# A nanobody on the helical face of glutaredoxin-C13

The surface this nanobody covers on its target, Arabidopsis thaliana Glutaredoxin-C13, is mostly helical. A short loop leads into a helix that offers a cysteine, a tyrosine and aliphatic side chains, then ends in charged residues. Beside it, another helix mixes polar and nonpolar groups.

Target sequence: MDKVMRMSSEKGVVIFTKSSCCLCYAVQILFRDLRVQPTIHEIDNDPDCREIEKALLRLGCSTAVPAVFVGGKLVGSTNEVMSLHLSGSLVPLIKPYQSILY

Starting nanobody sequence: QVQLQESGGGLVQAGGSLRLSCAASGGSGSIILMAWFRQAPGKAREFAAGISISNGDTDYEDSVKGRFTISRDNAKNTMYLQMNSLKPEDTAVYYCAAIVFDKDGDEGLRFFHSYWGKGTQVTVSS

Here is the predicted structure of the unmutated complex.
Amino acid sequence: MDKVMRMSSEKGVVIFTKSSCCLCYAVQILFRDLRVQPTIHEIDNDPDCREIEKALLRLGCSTAVPAVFVGGKLVGSTNEVMSLHLSGSLVPLIKPYQSILY
Amino acid sequence: QVQLQESGGGLVQAGGSLRLSCAASGGSGSIILMAWFRQAPGKAREFAAGISISNGDTDYEDSVKGRFTISRDNAKNTMYLQMNSLKPEDTAVYYCAAIVFDKDGDEGLRFFHSYWGKGTQVTVSS
């Protein structure tokens, strides 16, 4: 739990992923299209992978990966992120972290 | 349901080239992203390259960047992976993957779905 809270508290958008995860790719592309560079924590080879997954599920993520945090707060996995996006609520949430240099 | 069929794998000497193909059928019009993943012996499957169907943007894992090129032929509904300067480390089963977006969600309100091919073997000898 403490490891996940530390990793997820990093500035901006944080995404926990696995390299084996196809939908993790989709979520990363979504944030790139919204001009956000997320911090990616790829957990496949982390010795604590199982404990990280358990912690993410306990925090309320519907699947362990992808798990998306914005400003240290859990947004959710693929479906929750897309639900926010389609309702127009995702962009206001990430706006403080969008790249200014364009 | 999307169905994916890979082809083009085989045995090649180091420094050689191969071109993989992935043909999509069965609802392929809703695919938004396609990708190649690979699984080397004794390792987990990992992302290698991806392409956005809407704008053609591509992404590559660092170890293949500059050597592999992903592309799509919209007329044939087929994705390609051109693999140049192959190394023994590229030996793996290569899987085609597709990501489908459903704006209304399915019964479980799932907006994204992934589909996988059966894989094609690439072996690079030294």

Every structure and binding outcome here comes from computation rather than experiment. Residues are numbered sequentially along each chain, without an antibody numbering scheme.

At the start, the binder's L33, A35, F47 and D59 gather around target Y25, while its F37, I99 and W116 meet target C22. The binder's CDR3 loop reaches across to target N79 and M82. Each step makes one or more substitutions in the running best and is judged against it.

## CDR1 and the helix around target Y25

Could L33M cost the binder some of its grip on the target? Yes, the predicted grip loosens greatly. In CDR1, L33 lies against target Y25, A26 and I29, but with methionine there, the binder cannot be placed reliably. A branched leucine may suit this patch better than a long, flexible chain, although we have no new contacts to check. We keep the starting design.

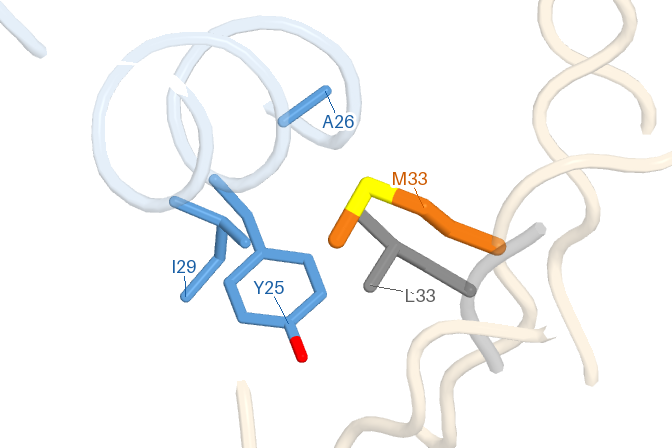
L33M beside target Y25, A26 and I29, with the old side chain gray, the new one orange and target residues blue. Dashes in these pictures mark polar contacts in a single prediction; the discussion ignores those that don't recur across predictions.

How would I32F, next door, change the interaction? It is predicted to strengthen it. The binder's I32 makes no lasting contact, whereas F32 reaches target A26, I29 and L30. The larger ring plausibly covers nonpolar surface that isoleucine misses. Binder G50 also gains a backbone hydrogen bond to target Y25, while binder L33 and S114 lose touch with target I29 and C22, respectively. I32F joins the running best.

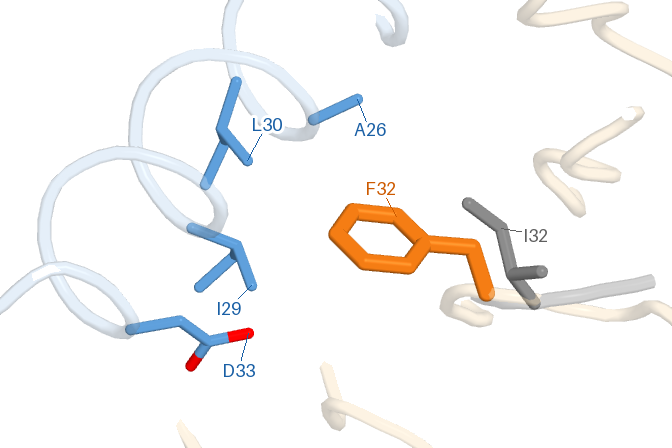
I32F with target A26, I29, L30 and D33.

Could L33Y boost binding? No, it is predicted to reduce binding sharply. Leucine here rests on target Y25 and A26, and the tyrosine variant has no trustworthy modelled position on the target. Crowding by the larger ring is possible, but remains a guess. The binder keeps L33.

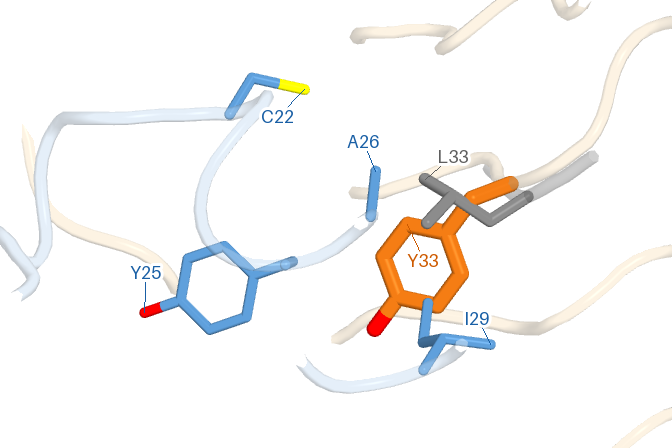
L33Y with target C22, Y25, A26 and I29.

## The edge of CDR3 near target L23

Can you tell whether S114D makes this a weaker binder? Not weaker; stronger, in fact, by prediction. Near the end of CDR3, S114 has no persistent contact, while aspartate settles against target L23. Binder A97 also picks up target C22, though binder I51 loses its backbone hydrogen bond to target Y25. No salt bridge appears, so the gain may reflect a closer fit more than the added charge. We carry S114D forward with I32F.

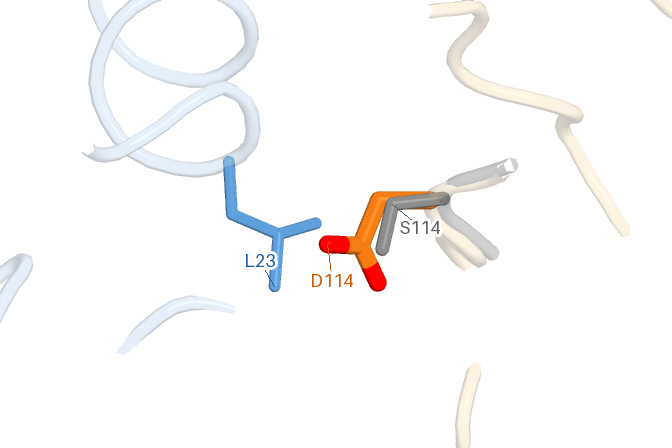
S114D beside target L23.

## CDR1 and CDR2, from target Y25 to D33

Is binding gained or reduced with L33Y, now that the binder has D114? Reduced, in the prediction. Leucine touches target Y25, A26 and I29 in this design, and tyrosine keeps only Y25 and I29. Binder A35 and G50 lose their contacts with target Y25, and binder F47 loses a backbone hydrogen bond to target S19. Although binder F111 gains contact with target N79, the ring seems to unsettle its surroundings, and we leave it out.

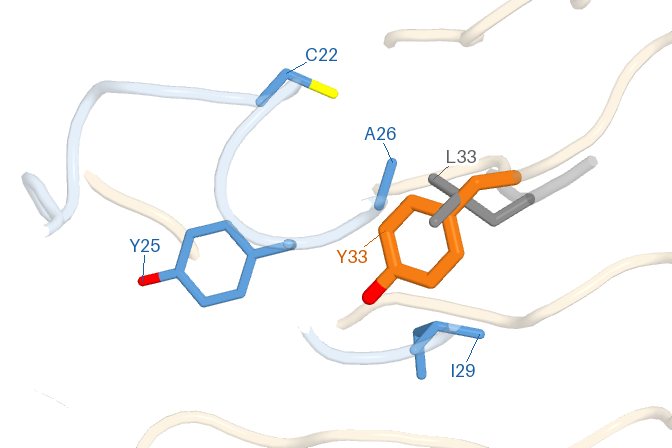
L33Y in the D114 design, with target C22, Y25, A26 and I29.

Is the S52L variant a stronger binder? No, it is predicted to be far weaker. In CDR2, S52 only grazes target I29, and leucine makes fuller contact with it. Yet backbone hydrogen bonds disappear between binder F47 and target S19, and between binder G50 and target Y25. A local nonpolar gain may come at the price of how the whole binder sits. The running best is unchanged.

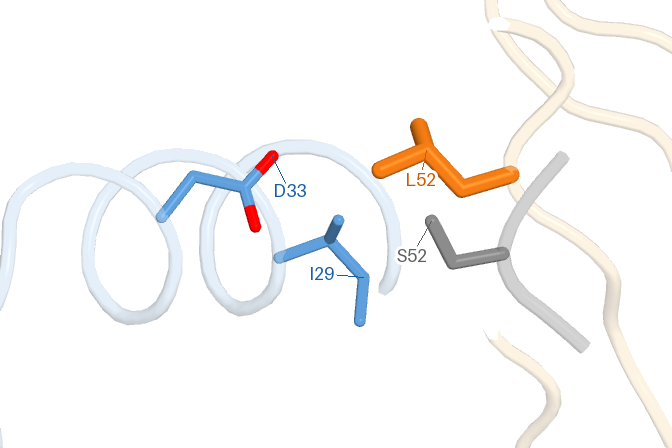
S52L with target I29 and D33.

Could L33Y/S54N/D59V cost the binder some grip? Yes, the computed grip loosens drastically, and no dependable arrangement emerges. Beforehand, binder L33 sits on the helix, S54 brushes target D33, and D59 forms both a hydrogen bond to target Y25 and a salt bridge to target R32. A valine side chain can make neither bond, which makes it a suspect, but we cannot divide the blame among these substitutions. None is kept.

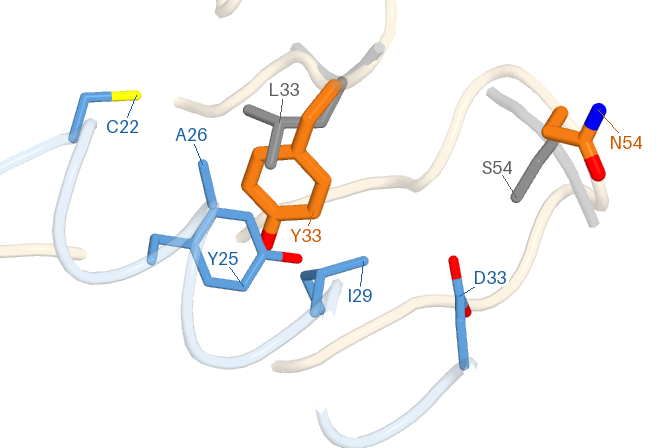
L33Y and S54N from L33Y/S54N/D59V, laid onto the earlier design's pose, with target C22, Y25, A26, I29 and D33.

## CDR3 across both helices

How would I99V change the interaction? It isn't expected to change it much. Valine is a carbon shorter, yet at this CDR3 position it touches the same target residues: C22, L23 and A26. Binder A97 loses contact with target C22 at little apparent cost. Either branched side chain seems adequate, and I99 stays.

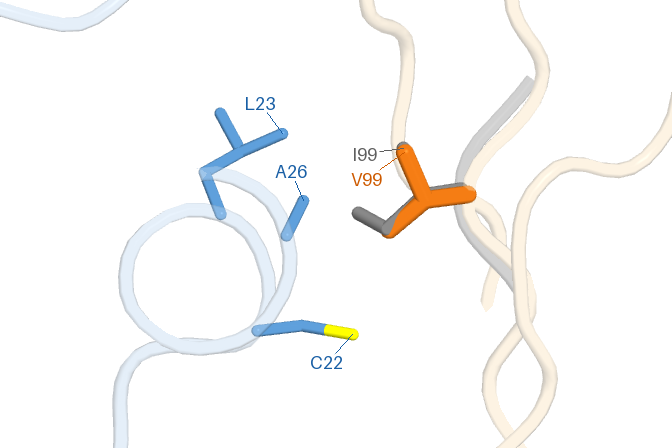
I99V with target C22, L23 and A26.

Could F112L boost binding? No, predicted binding stays about level. The binder's F112 spans target A26, T78 and M82. Leucine gives up A26 but holds the other two, and binder L109 gains a backbone hydrogen bond to target N79. An aromatic ring therefore appears dispensable in this design, but with no clear gain we retain F112.

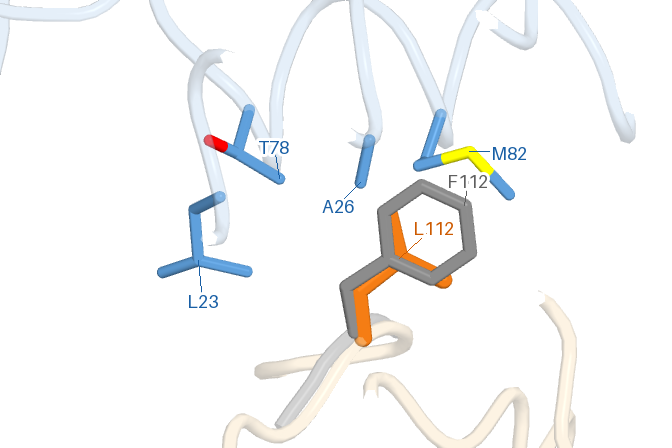
F112L with target L23, A26, T78 and M82.

Would you expect D59W/A97I/I99M to make a weaker binder? Yes, it is predicted to be much weaker, with no convincing bound structure. Tryptophan removes the charge that pairs binder D59 with target R32. The other substitutions put a bulkier side chain and a longer one where binder A97 and I99 meet target C22. Lost charge pairing and crowding are both plausible, and this step cannot separate them. We discard the set.

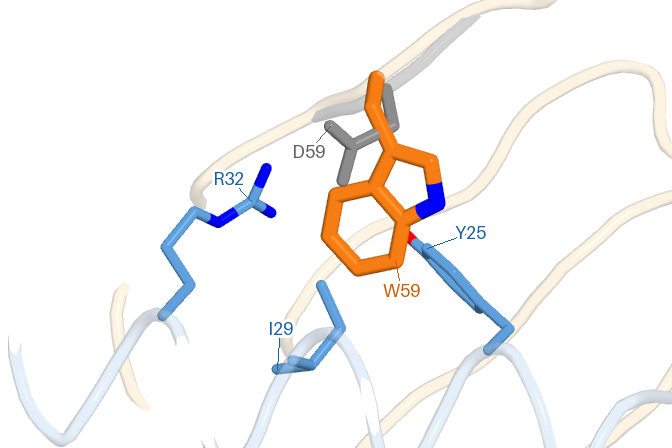
D59W from D59W/A97I/I99M, laid onto the earlier design's pose, with target Y25, I29 and R32.

## The loops facing target I29 and D33

Is binding gained or reduced with L33Y/S52L/D57T? Gained, according to the prediction. Binder Y33 keeps leucine's contacts with target Y25, A26 and I29 and adds C22. Binder L52 lies against target I29 and D33, where serine hardly reached I29. Binder D57 only skimmed target R32, whereas T57 touches target I29 and hydrogen-bonds to D33.

Their neighbors adjust too. Binder N55 gains a hydrogen bond to target D33, binder F32 moves from target A26 and I29 to M82, and binder F37 meets target Y25 as A35 leaves it.

Recall that L33Y and S52L each hurt predicted binding when made alone in this same design. Removing a negative charge near target D33 may allow a seating that accommodates both, but we have not seen D57T alone, so the credit belongs to the combination. All three enter the running best.

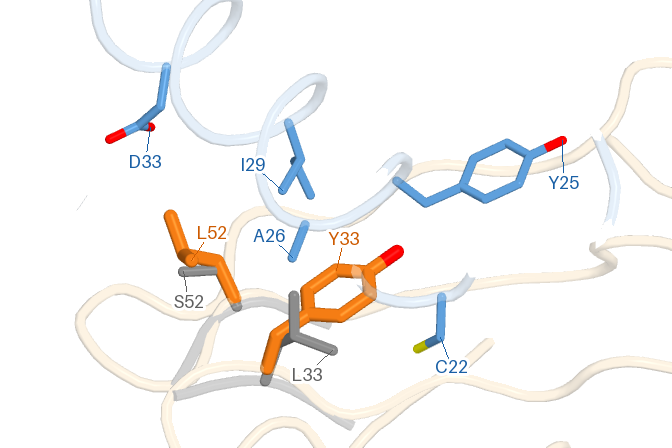
L33Y and S52L from L33Y/S52L/D57T, with the old binder laid onto the new pose, beside target C22, Y25, A26, I29 and D33.

## CDR3 along target T78 to L86

Is the F112W variant a stronger binder? No, it is modelled as weaker. Binder F112 now rests on target T78, M82 and L86, with a backbone hydrogen bond to N79. Tryptophan keeps that bond but trades packing against L86 for N79. Binder L109 lets go of target N79, and binder R110 loses its backbone hydrogen bond to target S83. The larger ring may displace the loop, outweighing new contacts made by binder F32 and I99. F112 stays.

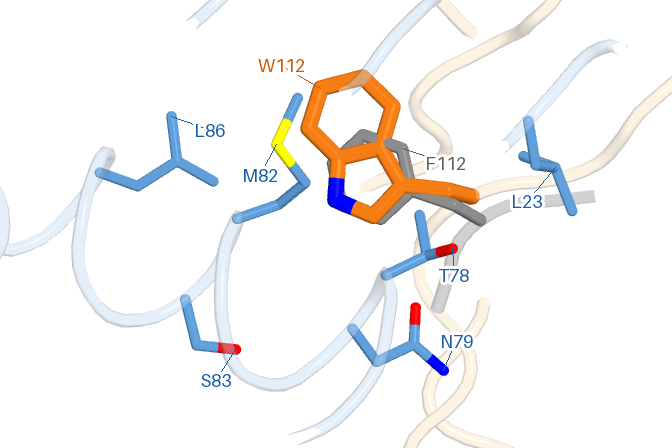
F112W with target L23, T78, N79, M82, S83 and L86.

Could F111Y loosen the binder's grip? No, the predicted grip stays about as before. Although binder F111 lay along this helix at the start, it now only brushes target N79, and tyrosine does the same. The added hydroxyl finds no evident partner, so we keep F111.

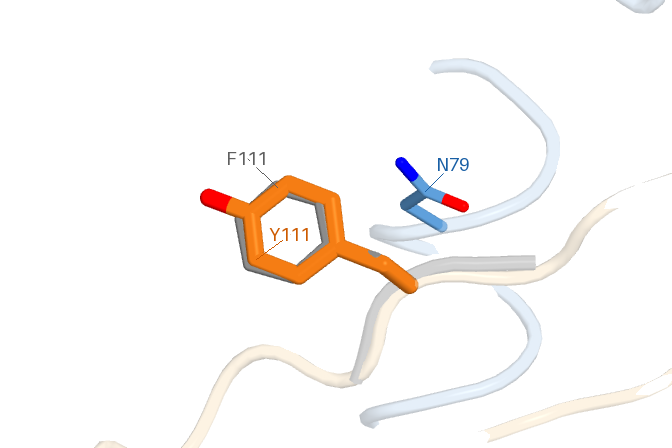
F111Y beside target N79.

## CDR2 at the charged end of the helix

How would N55S change the interaction? It is predicted to leave it much the same. Binder N55 hydrogen-bonds to target D33, and serine preserves that bond, while binder F32 gains contact with target L30. Either small polar side chain seems able to serve the carboxylate. The running best retains N55.

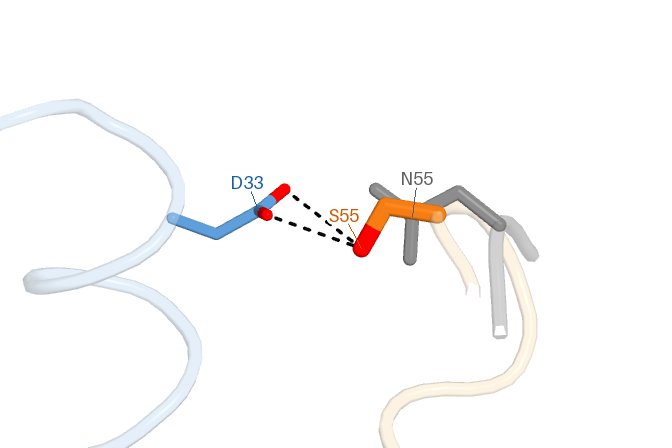
N55S beside target D33.

Could N55V/T57K/I99N boost binding? No, predicted binding falls severely. Binder V55 loses the hydrogen bond to target D33. Binder K57 lies along target I29, R32 and D33, but gives up threonine's hydrogen bond and forms no salt bridge. Binder N99 still meets target C22 and L23, now placing a polar amide on nonpolar surface. CDR3 also loses contacts to target S83 and L86. Any of these could contribute, and none of the substitutions is kept.

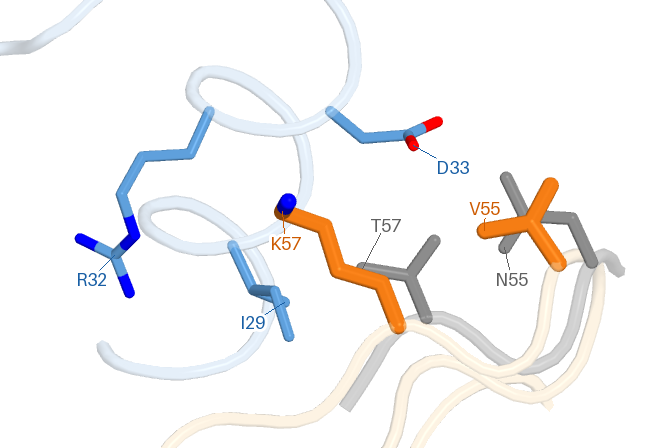
T57K and N55V from N55V/T57K/I99N, with target I29, R32 and D33.

## The rim around target M82 and S83

Might F32L/I99V/F112W make this a weaker binder? Yes, a weaker one is predicted. Binder L32 lacks phenylalanine's contact with target M82, V99 keeps target C22 and L23 and adds A26, and W112 trades packing on target T78 for N79. As with F112W alone, binder L109 and R110 lose their holds on target N79 and S83; binder F101 also leaves target L86. The resemblance points toward tryptophan without clearing the other substitutions. We keep the running best.

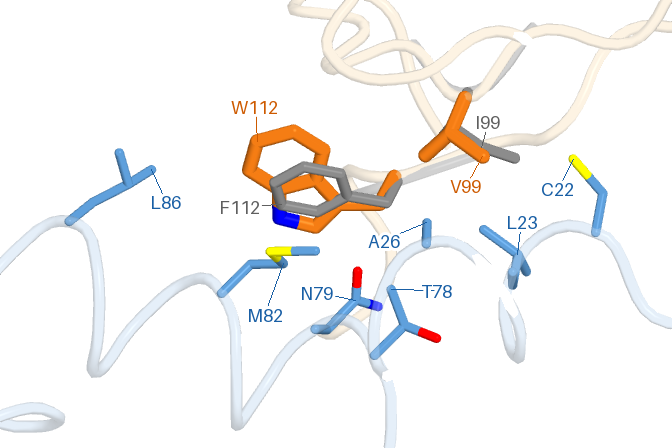
F112W and I99V from F32L/I99V/F112W, with target C22, L23, A26, T78, N79, M82 and L86.

Is binding gained or reduced with R110P? Reduced, as computed. Binder R110 makes a backbone hydrogen bond to target S83, whereas proline merely grazes target N79. Binder L109 loses target N79, and binder F112 exchanges packing on target L86 for N79. Proline restricts the backbone and lacks an amide hydrogen, so it plausibly reshapes this stretch of CDR3. R110 stays.

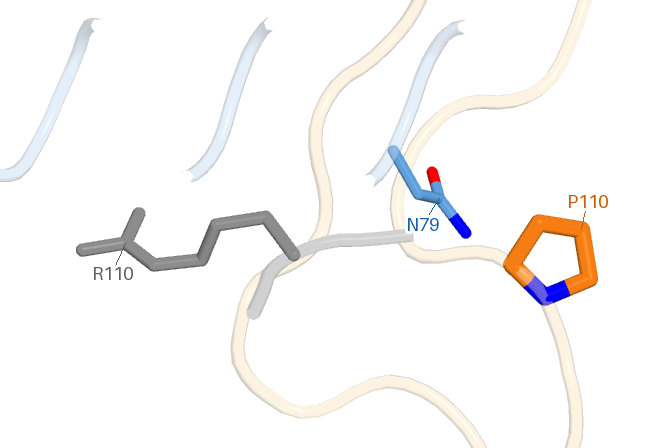
R110P beside target N79, with the old binder laid onto the new pose.

## The whole interface

The best design overall carries I32F/L33Y/S52L/D57T/S114D. It is predicted to bind far better than the starting nanobody, and its interface is modelled with confidence.

Final sequence: QVQLQESGGGLVQAGGSLRLSCAASGGSGSIFYMAWFRQAPGKAREFAAGILISNGTTDYEDSVKGRFTISRDNAKNTMYLQMNSLKPEDTAVYYCAAIVFDKDGDEGLRFFHDYWGKGTQVTVSS

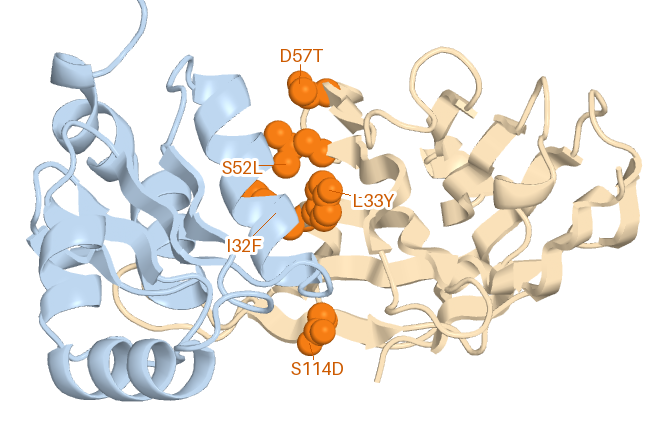
The final complex, with the target pale blue, the binder pale orange and side chains that differ from the start as orange spheres.

So what does this target want from a binder? The predictions favor largely nonpolar cover over target C22, L23, Y25, A26 and I29, supplied by binder Y33, L52, A97 and I99 and the framework's F37, F47 and W116. Valine also serves at binder position 99. Phenylalanine at 32 and aspartate at 114 each help when introduced, whereas Y33 and L52 are favored only together with T57.

At target R32 and D33, the predictions favor polar partners: aspartate at binder position 59 for the salt bridge, asparagine or serine at 55, and threonine at 57. On the other helix, they favor a moderately sized nonpolar residue at binder position 112 against target T78 and M82, and a CDR3 backbone able to hydrogen-bond to target N79 and S83.

They disfavor methionine at binder position 33, tryptophan at 112 and proline at 110. Combinations that replace binder D59, or remove the hydrogen bonds to target D33, also fare poorly, although the share owed to each substitution remains unresolved.